Client: The target is an HPr-rel-A system PqqD family peptide chaperone from Kutzneria: MAKVQLDIPSYDRGIGLVSAWPDNYRLTVSVGADGKVSVVGDPAGLTGLAVQLLALAQPGVPTGAHEDLDDFLLVLDEGSAPLRLERA

The starting design is a 91-residue minibinder: MIEFISREDKGNSMIVTVRVNGIIYTIYLWNITREPDGYLDIDQYVEREDGLTDYVLVRLYYDKVFGKYKLELAFVDEFDYSMKSPYSVYV

Computed backbone of the complex, before any changes:
């Protein structure tokens, strides 16, 4: 069993949920002709996505908190389909 | 690492000061809409405290869940988009 130690932005009710991405990564989201969603990234991009998911999973994060990922800010690589991560 | 420092409102404009990895940036935001699902998406050259200039993609929107604007920044090499550093903070 491999262990991975990640620094996750702590949820603070007064500050909110701050996102943190690594520098210089690749992450692409695409939807194939069959509707299959593909997430392709280098290790840094895949780790960055995992951190965002874990940040939303923290205790106390309110229902409706979300991250909208797209290619305008180049969070996802150019040409990516937009992706929303949301806390229930 | 990004830290919110201050926000100054002027009509439909906002000036936000942040610290990113120890460097202070002043971000000018204009034509801000209060529509619930409206994004302000702009790019700008921002002058650092040390006089150097960075190219930044900026998104601002009001996050109803936290009752604050969320400022999203991506520092991008305008000649190599694979060189990117995105950040976000509530203001």
């Amino acid at each position: 069993m491999a262990k991975v130690q990640l620094d996750i932005p702590s949820y603070d009710r007064g500050i909110g949920l701050v996102s943190a991405w690594p520098d210089n990564y690749r992450l692409t989201v695409s939807v194939g002709a069959d509707g299959k969603v593909s997430v392709v990234g280098d290790p840094a991009g895949l780790t960055g996505l995992a951190v965002q998911l874990l940040a939303l999973a923290q205790p106390g994060v309110p229902t409706g908190a979300h991250e909208d990922l797209d290619d305008f800010l180049l969070v996802l690589d150019e040409g990516s389909a937009p992706l929303r991560l949301e806390r229930a | 690492m990004i830290e919110f420092i201050s926000r100054e409102d002027k009509g439909n404009s906002m000036i936000v000061t942040v610290r990113v990895n120890g460097i202070i940036y002043t971000i000018y935001l204009w034509n801000i809409t209060r529509e619930p699902d409206g994004y302000l998406d702009i790019d700008q050259y921002v002058e650092r405290e040390d006089g150097l200039t960075d190219y930044v993609l900026v998104r601002l929107y009001y996050d109803k869940v936290f009752g604050k604007y969320k400022l999203e920044l991506a520092f991008v090499d305008e000649f190599d988009y694979s060189m990117k550093s995105p950040y976000s903070v509530y203001v």

How does it sit on the target?

Consultant: The binder's last strand runs alongside target Ser19 to Tyr25, while its sheet covers a target loop bearing Phe72, Leu73 and Leu74. Binder Phe66 reaches from a loop toward target Tyr11 and Pro62. Binder Arg59, Lys70 and Lys84 form salt bridges with target Asp70, Glu67 and Asp77, respectively. All structures and binding effects here are computed, and would need experiments to confirm them.

Client: The first trial changes binder Tyr81 to Pro, in a loop. What happens?

Consultant: Predicted affinity is essentially unchanged, so the starting design stays. Tyrosine rests against target Leu74, which proline only grazes, while binder Lys84 gains a backbone hydrogen bond with target Asp23. The aromatic ring appears dispensable.

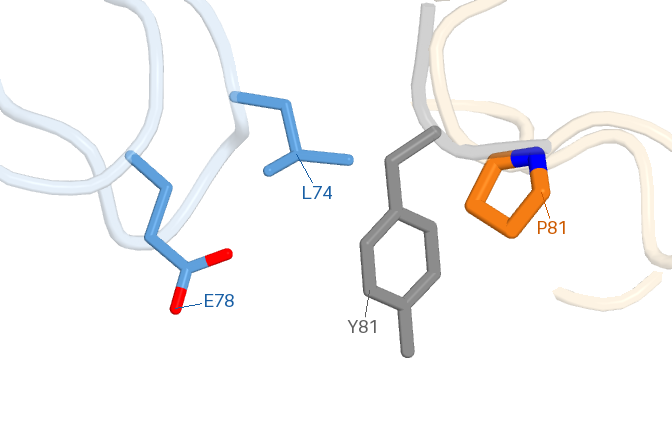
Binder Tyr81 to Pro near target Leu74 and Glu78, with the old side chain gray, the new one orange and target residues blue. Only one of the repeated predictions is pictured each time, with dashes for its possible hydrogen bonds; some don't hold up in repeat predictions, and the text doesn't count them.

Client: What about Lys70 to Arg, in the binder's sixth strand?

Consultant: It performs about the same in silico and is not kept. Arginine preserves the salt bridge to target Glu67 and adds a hydrogen bond to the backbone of target Leu17. Either positive side chain seems adequate here.

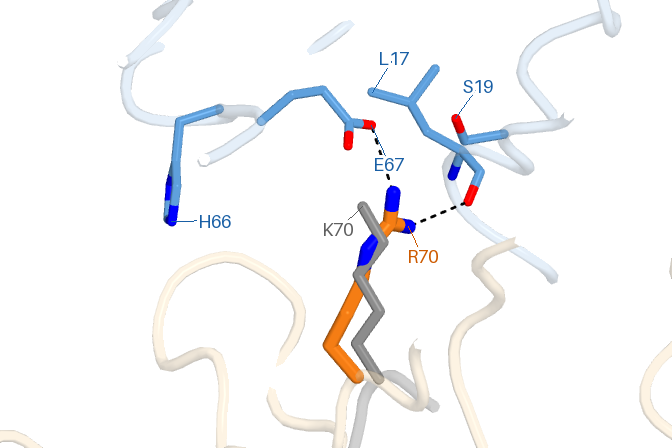
Binder Lys70 to Arg, with target Leu17, Ser19, His66 and Glu67.

Client: And binder Ser82 to Tyr, in the loop before the last strand?

Consultant: No real change in affinity is expected, and serine stays. Serine skims target Asn24 and Arg26, and the much larger tyrosine only skims Arg26. New packing elsewhere, including binder Leu57 against target Phe72, brings no evident benefit.

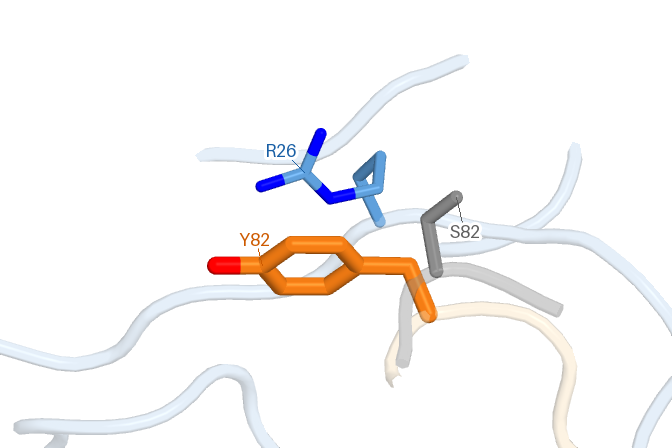
Binder Ser82 to Tyr beside target Arg26.

Client: How does Lys84 to Glu fare, in the binder's last strand?

Consultant: It is expected to reduce affinity and is dropped. Lysine lies against target Tyr25 and Leu74, hydrogen bonds to the Leu74 backbone and pairs with target Asp77. The variant cannot be placed reliably, so its contacts are unknown, but a negative charge would plausibly be repelled by that aspartate.

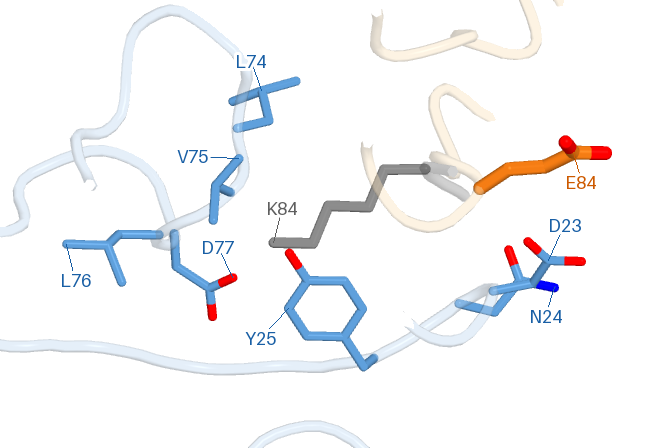
Binder Lys84 to Glu, overlaid on the earlier design's pose, with target Asp23 to Tyr25 and Leu74 to Asp77.

Client: Back in the loop, what does binder Ser82 to His do?

Consultant: It comes out level with the starting design in silico, so it is not adopted. Histidine settles against target Arg26, which serine only brushes. That closer contact alone seems to count for little.

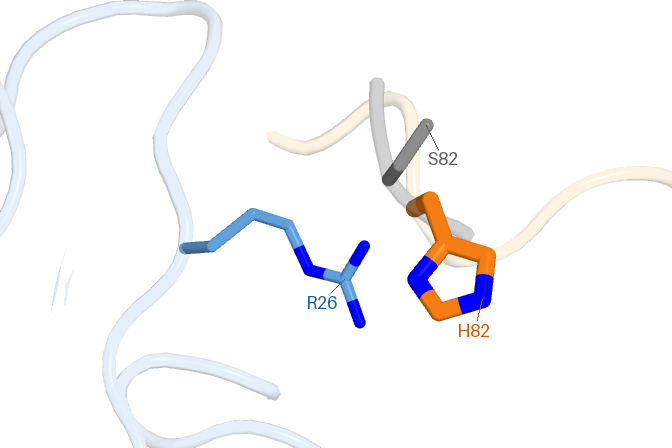
Binder Ser82 to His beside target Arg26.

Client: The next trial takes Asp41 to Ser, in the binder's fourth strand. What is the result?

Consultant: This substitution is expected to enhance affinity, giving the best design so far. Both residues contact target Phe72. Removing a negative charge may suit that hydrophobic ring and the acidic stretch preceding it. Elsewhere, binder Phe66 gains contact with target Leu17, and binder Glu72 no longer sits close to the like charge of target Glu67. However, binder Tyr39 loses its hydrogen bond to target Asp68 and binder Val76 leaves target Leu74, so the cause is uncertain.

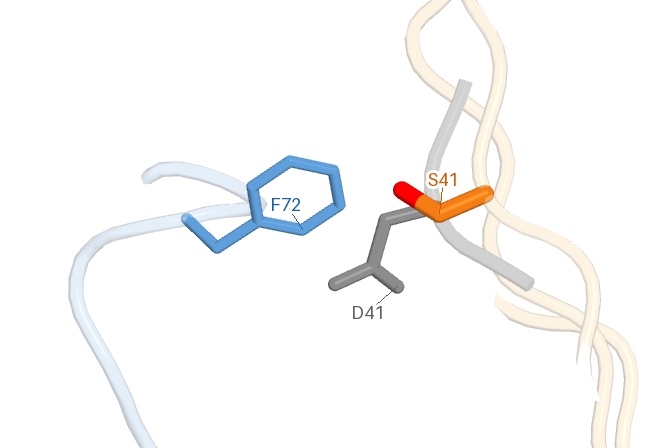
Binder Asp41 to Ser next to target Phe72.

Client: With Ser41 carried forward, what about Phe66 to Ala, in a binder loop?

Consultant: It underperforms in silico, and phenylalanine stays. The ring nestles among target Tyr11, Gly16, Leu17, Pro62 and Ala65. The alanine variant has no dependable modelled position, and a methyl group is probably too small to cover that largely nonpolar patch.

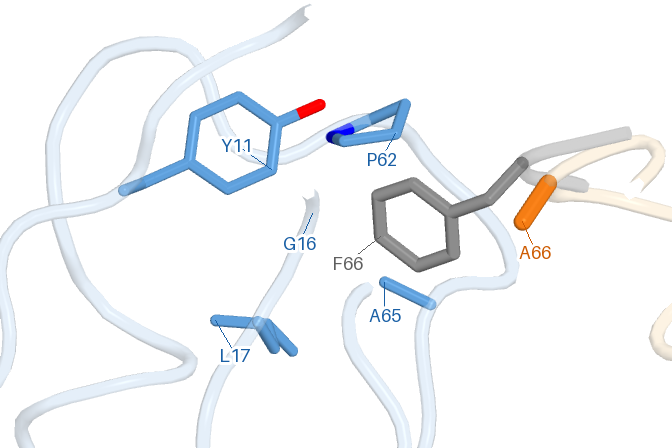
Binder Phe66 to Ala among target Tyr11, Gly16, Leu17, Pro62 and Ala65.

Client: And Ile2 to Leu, in the binder's first strand?

Consultant: Reduced affinity is expected, so it is set aside. Isoleucine lightly touches target Val18 and Ser19, and leucine only Val18. Binder Phe66 also loses contact with target Leu17, but these small shifts do not clearly explain the result.

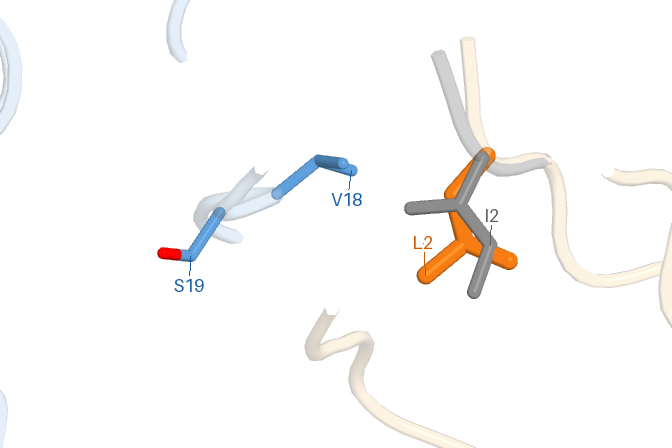
Binder Ile2 to Leu near target Val18 and Ser19.

Client: What comes of Asp63 to Leu, in the binder's fifth strand?

Consultant: It underperforms by a wide margin in silico and is discarded. Aspartate makes only glancing contact with target His66, and the variant yields no trustworthy arrangement, so the contacts offer no explanation. Aspartate might support the nearby turn carrying binder Phe66, but that is conjecture.

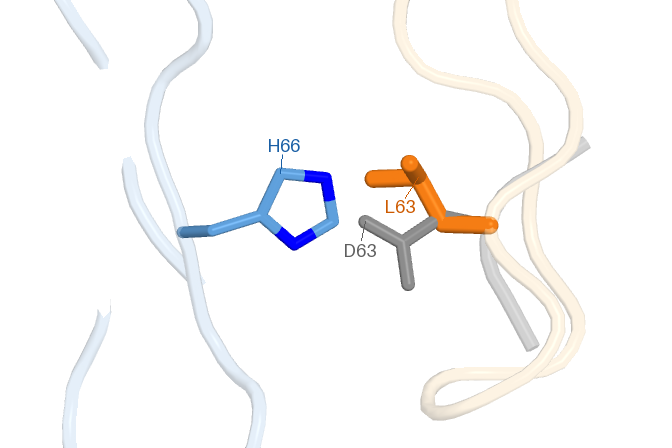
Binder Asp63 to Leu, overlaid on the earlier design's pose, near target His66.

Client: How about Ser88 to His, in the binder's last strand?

Consultant: That is expected to reduce affinity, so serine remains. Its backbone hydrogen bonds with the backbone of target Ser19. Histidine loses that link, although it contacts target Val18, Ser19 and Glu67 and hydrogen bonds to Glu67 and the target Leu17 backbone. The added bulk may fit poorly where the strands meet.

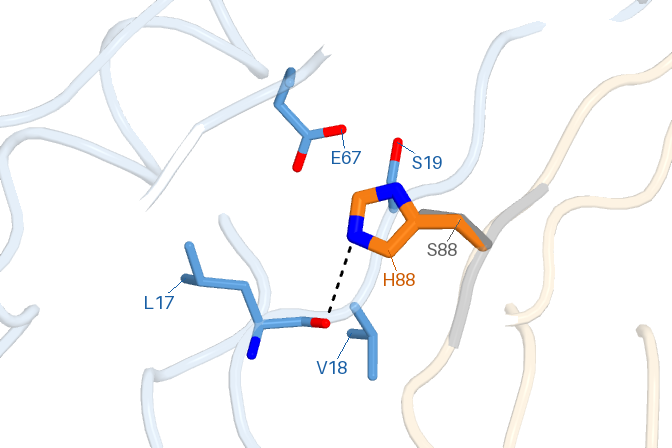
Binder Ser88 to His, with target Leu17, Val18, Ser19 and Glu67.

Client: In the same strand, what does binder Pro86 to Val do?

Consultant: It outperforms in silico and becomes the best design so far. Valine keeps the backbone hydrogen bond with target Trp21 and the packing against Trp21 and Tyr25, while giving up target Val75. Binder Lys84 gains a hydrogen bond from its backbone to target Asn24. Valine favors extended strands far more than proline does, which may help this segment align with the target.

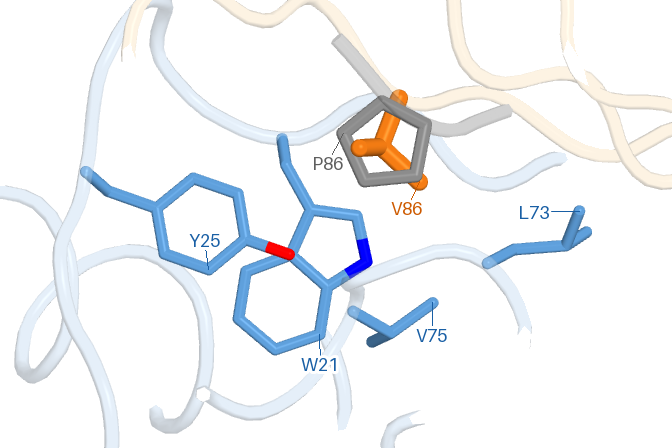
Binder Pro86 to Val among target Trp21, Tyr25, Leu73 and Val75.

Client: With Val86 in place, how does binder Lys84 to Met compare?

Consultant: It is expected to reduce affinity sharply, and lysine is retained. Methionine lies against target Tyr25 and Leu74, but the salt bridge to target Asp77 and the hydrogen bonds to target Asn24 and Leu74 disappear. Binder Val86 also loses target Tyr25. Together with the glutamate result, this suggests that a long side chain is insufficient without lysine's positive, hydrogen-bonding tip.

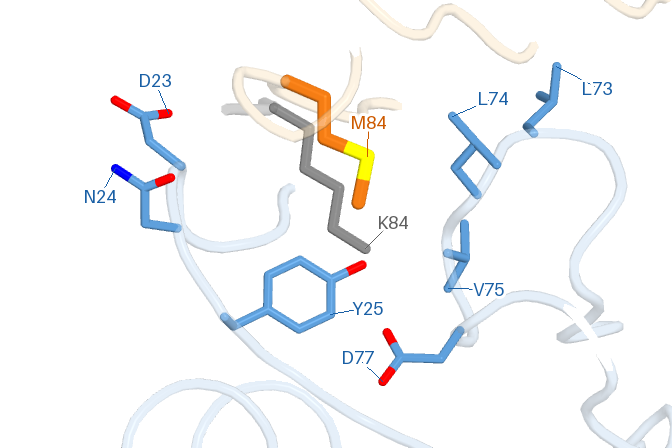
Binder Lys84 to Met, with target Asp23 to Tyr25, Leu73 to Val75 and Asp77.

Client: One trial combines Ile32 to Leu, Ser82 to Thr and Met83 to Leu, all in binder loops. What follows?

Consultant: Predicted affinity holds steady, and none is carried forward. Neither residue at binder position 32 makes lasting target contact. Thr82 brushes target Arg26 as well as Asn24, while Leu83 touches Asn24 more lightly than methionine does. The individual effects could be small or could cancel.

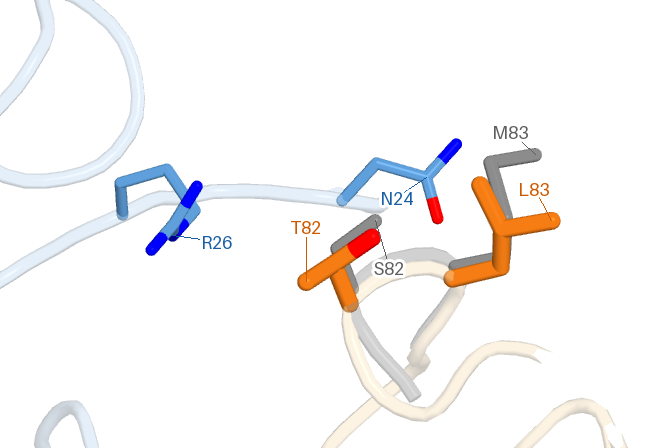
Binder Ser82 to Thr and Met83 to Leu near target Asn24 and Arg26.

Client: What about binder Ser88 to Arg?

Consultant: In silico it underperforms the best design so far and is left behind. Arginine retains the backbone pairing with target Ser19, adding a salt bridge to target Glu67 and a hydrogen bond to the target Asp68 backbone. Yet binder Lys84 loses its salt bridge to target Asp77, and binder Ala74 leaves target Leu73. As with histidine, a large residue here may gain local contacts at the expense of overall fit.

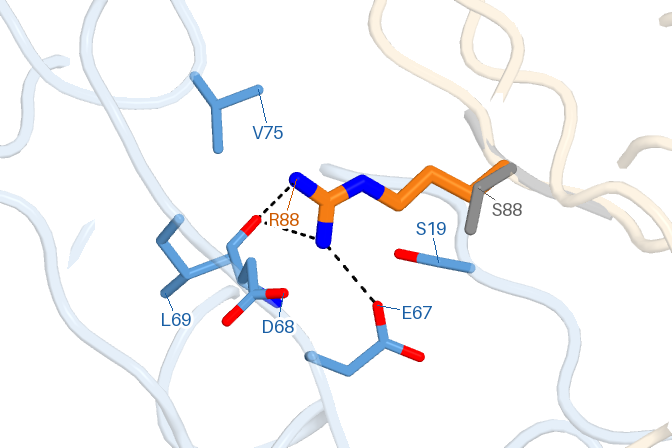
Binder Ser88 to Arg, with target Ser19, Glu67, Asp68, Leu69 and Val75.

Client: Next come Ala74 to Ser in the binder's sixth strand, Ser82 to Thr in the loop and Val89 to Leu in the last strand. How do they do together?

Consultant: The combination is expected to enhance affinity, and all three enter the best design so far. Binder Ser74 keeps alanine's contact with target Leu73 and adds a hydrogen bond to its backbone. Binder Thr82 now rests on target Arg26, and binder Glu72 on target Leu73. Binder Leu89, like valine, hardly reaches target Leu17 and Val18. A small hydroxyl satisfying a backbone group is a plausible benefit, but no variant isolates it.

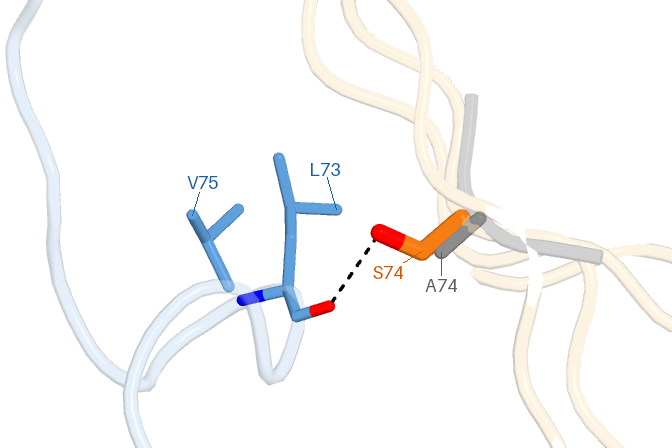
Binder Ala74 to Ser beside target Leu73 and Val75.

Client: From there, what about binder Thr82 to Gln, Val86 to Tyr and Tyr90 to Ile, spanning the loop and last strand?

Consultant: This set underperforms in silico and is not kept. Gln82 gives up target Arg26 and only grazes target Leu74. Tyr86 keeps target Trp21 but trades Tyr25 for Leu73 and Val75. Ile90 exchanges target Gly16 and Leu17 for packing and a backbone hydrogen bond with Ile15. Binder Phe66 also loses target Leu17 and Ala65. The interface seems to shift, though no single substitution can be blamed.

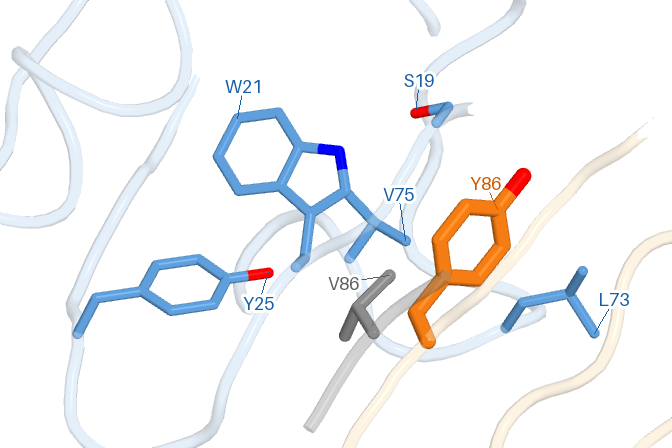
Binder Val86 to Tyr among target Ser19, Trp21, Tyr25, Leu73 and Val75.

Client: And Lys68 to His, in the binder's sixth strand?

Consultant: Affinity is expected to fall, so lysine stays. It donates a hydrogen bond to the backbone of target Gly14, which the shorter histidine scarcely reaches. Binder Phe66 and Tyr90 both lose target Leu17, suggesting that lysine helps hold this target loop against the binder.

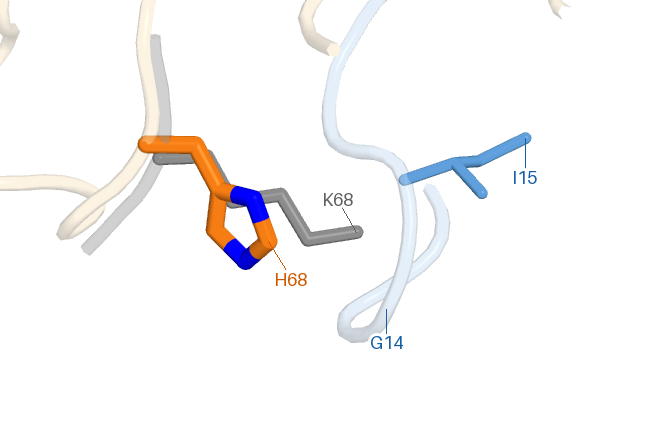
Binder Lys68 to His near target Gly14 and Ile15.

Client: Which design is best overall?

Consultant: The one carrying Asp41 to Ser, Ala74 to Ser, Ser82 to Thr, Pro86 to Val and Val89 to Leu. It far outperforms the starting design in silico, and its interface is predicted with confidence. Its sequence is: MIEFISREDKGNSMIVTVRVNGIIYTIYLWNITREPDGYLSIDQYVEREDGLTDYVLVRLYYDKVFGKYKLELSFVDEFDYTMKSVYSLYV

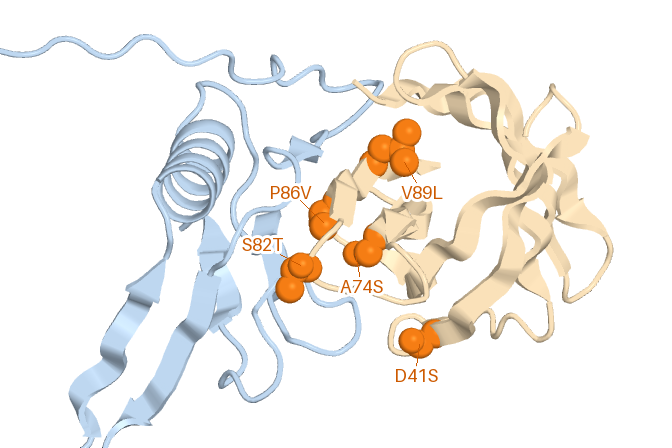
The final complex, with the target pale blue, the binder pale orange and side chains that differ from the start as orange spheres.

Client: So what does this target want from a binder?

Consultant: The predictions favor a binder strand whose backbone pairs with target Ser19, Trp21 and Asn24. Along it, they prefer lysine at 84 to reach target Asp77, strand-friendly valine at 86 against target Trp21 and Tyr25, and a small serine at 88. Around target Gly14 to Leu17, they favor a large aromatic at binder position 66 and a long hydrogen-bond donor at 68.

The best model also covers target Leu73 with binder Leu57 and Ser74, and meets target Asp70 and Glu67 with positive residues at binder positions 59 and 70. Neutral serine is preferred to aspartate at binder position 41, while loop positions 81 and 82 appear fairly tolerant.

The predictions argue against removing the binder's positive charge at 84, shrinking Phe66, shortening Lys68 or adding bulk at 88, even when that bulk creates new contacts. They also disfavor leucine in place of binder Asp63 or Ile2, so a residue with little target contact is not necessarily free to change.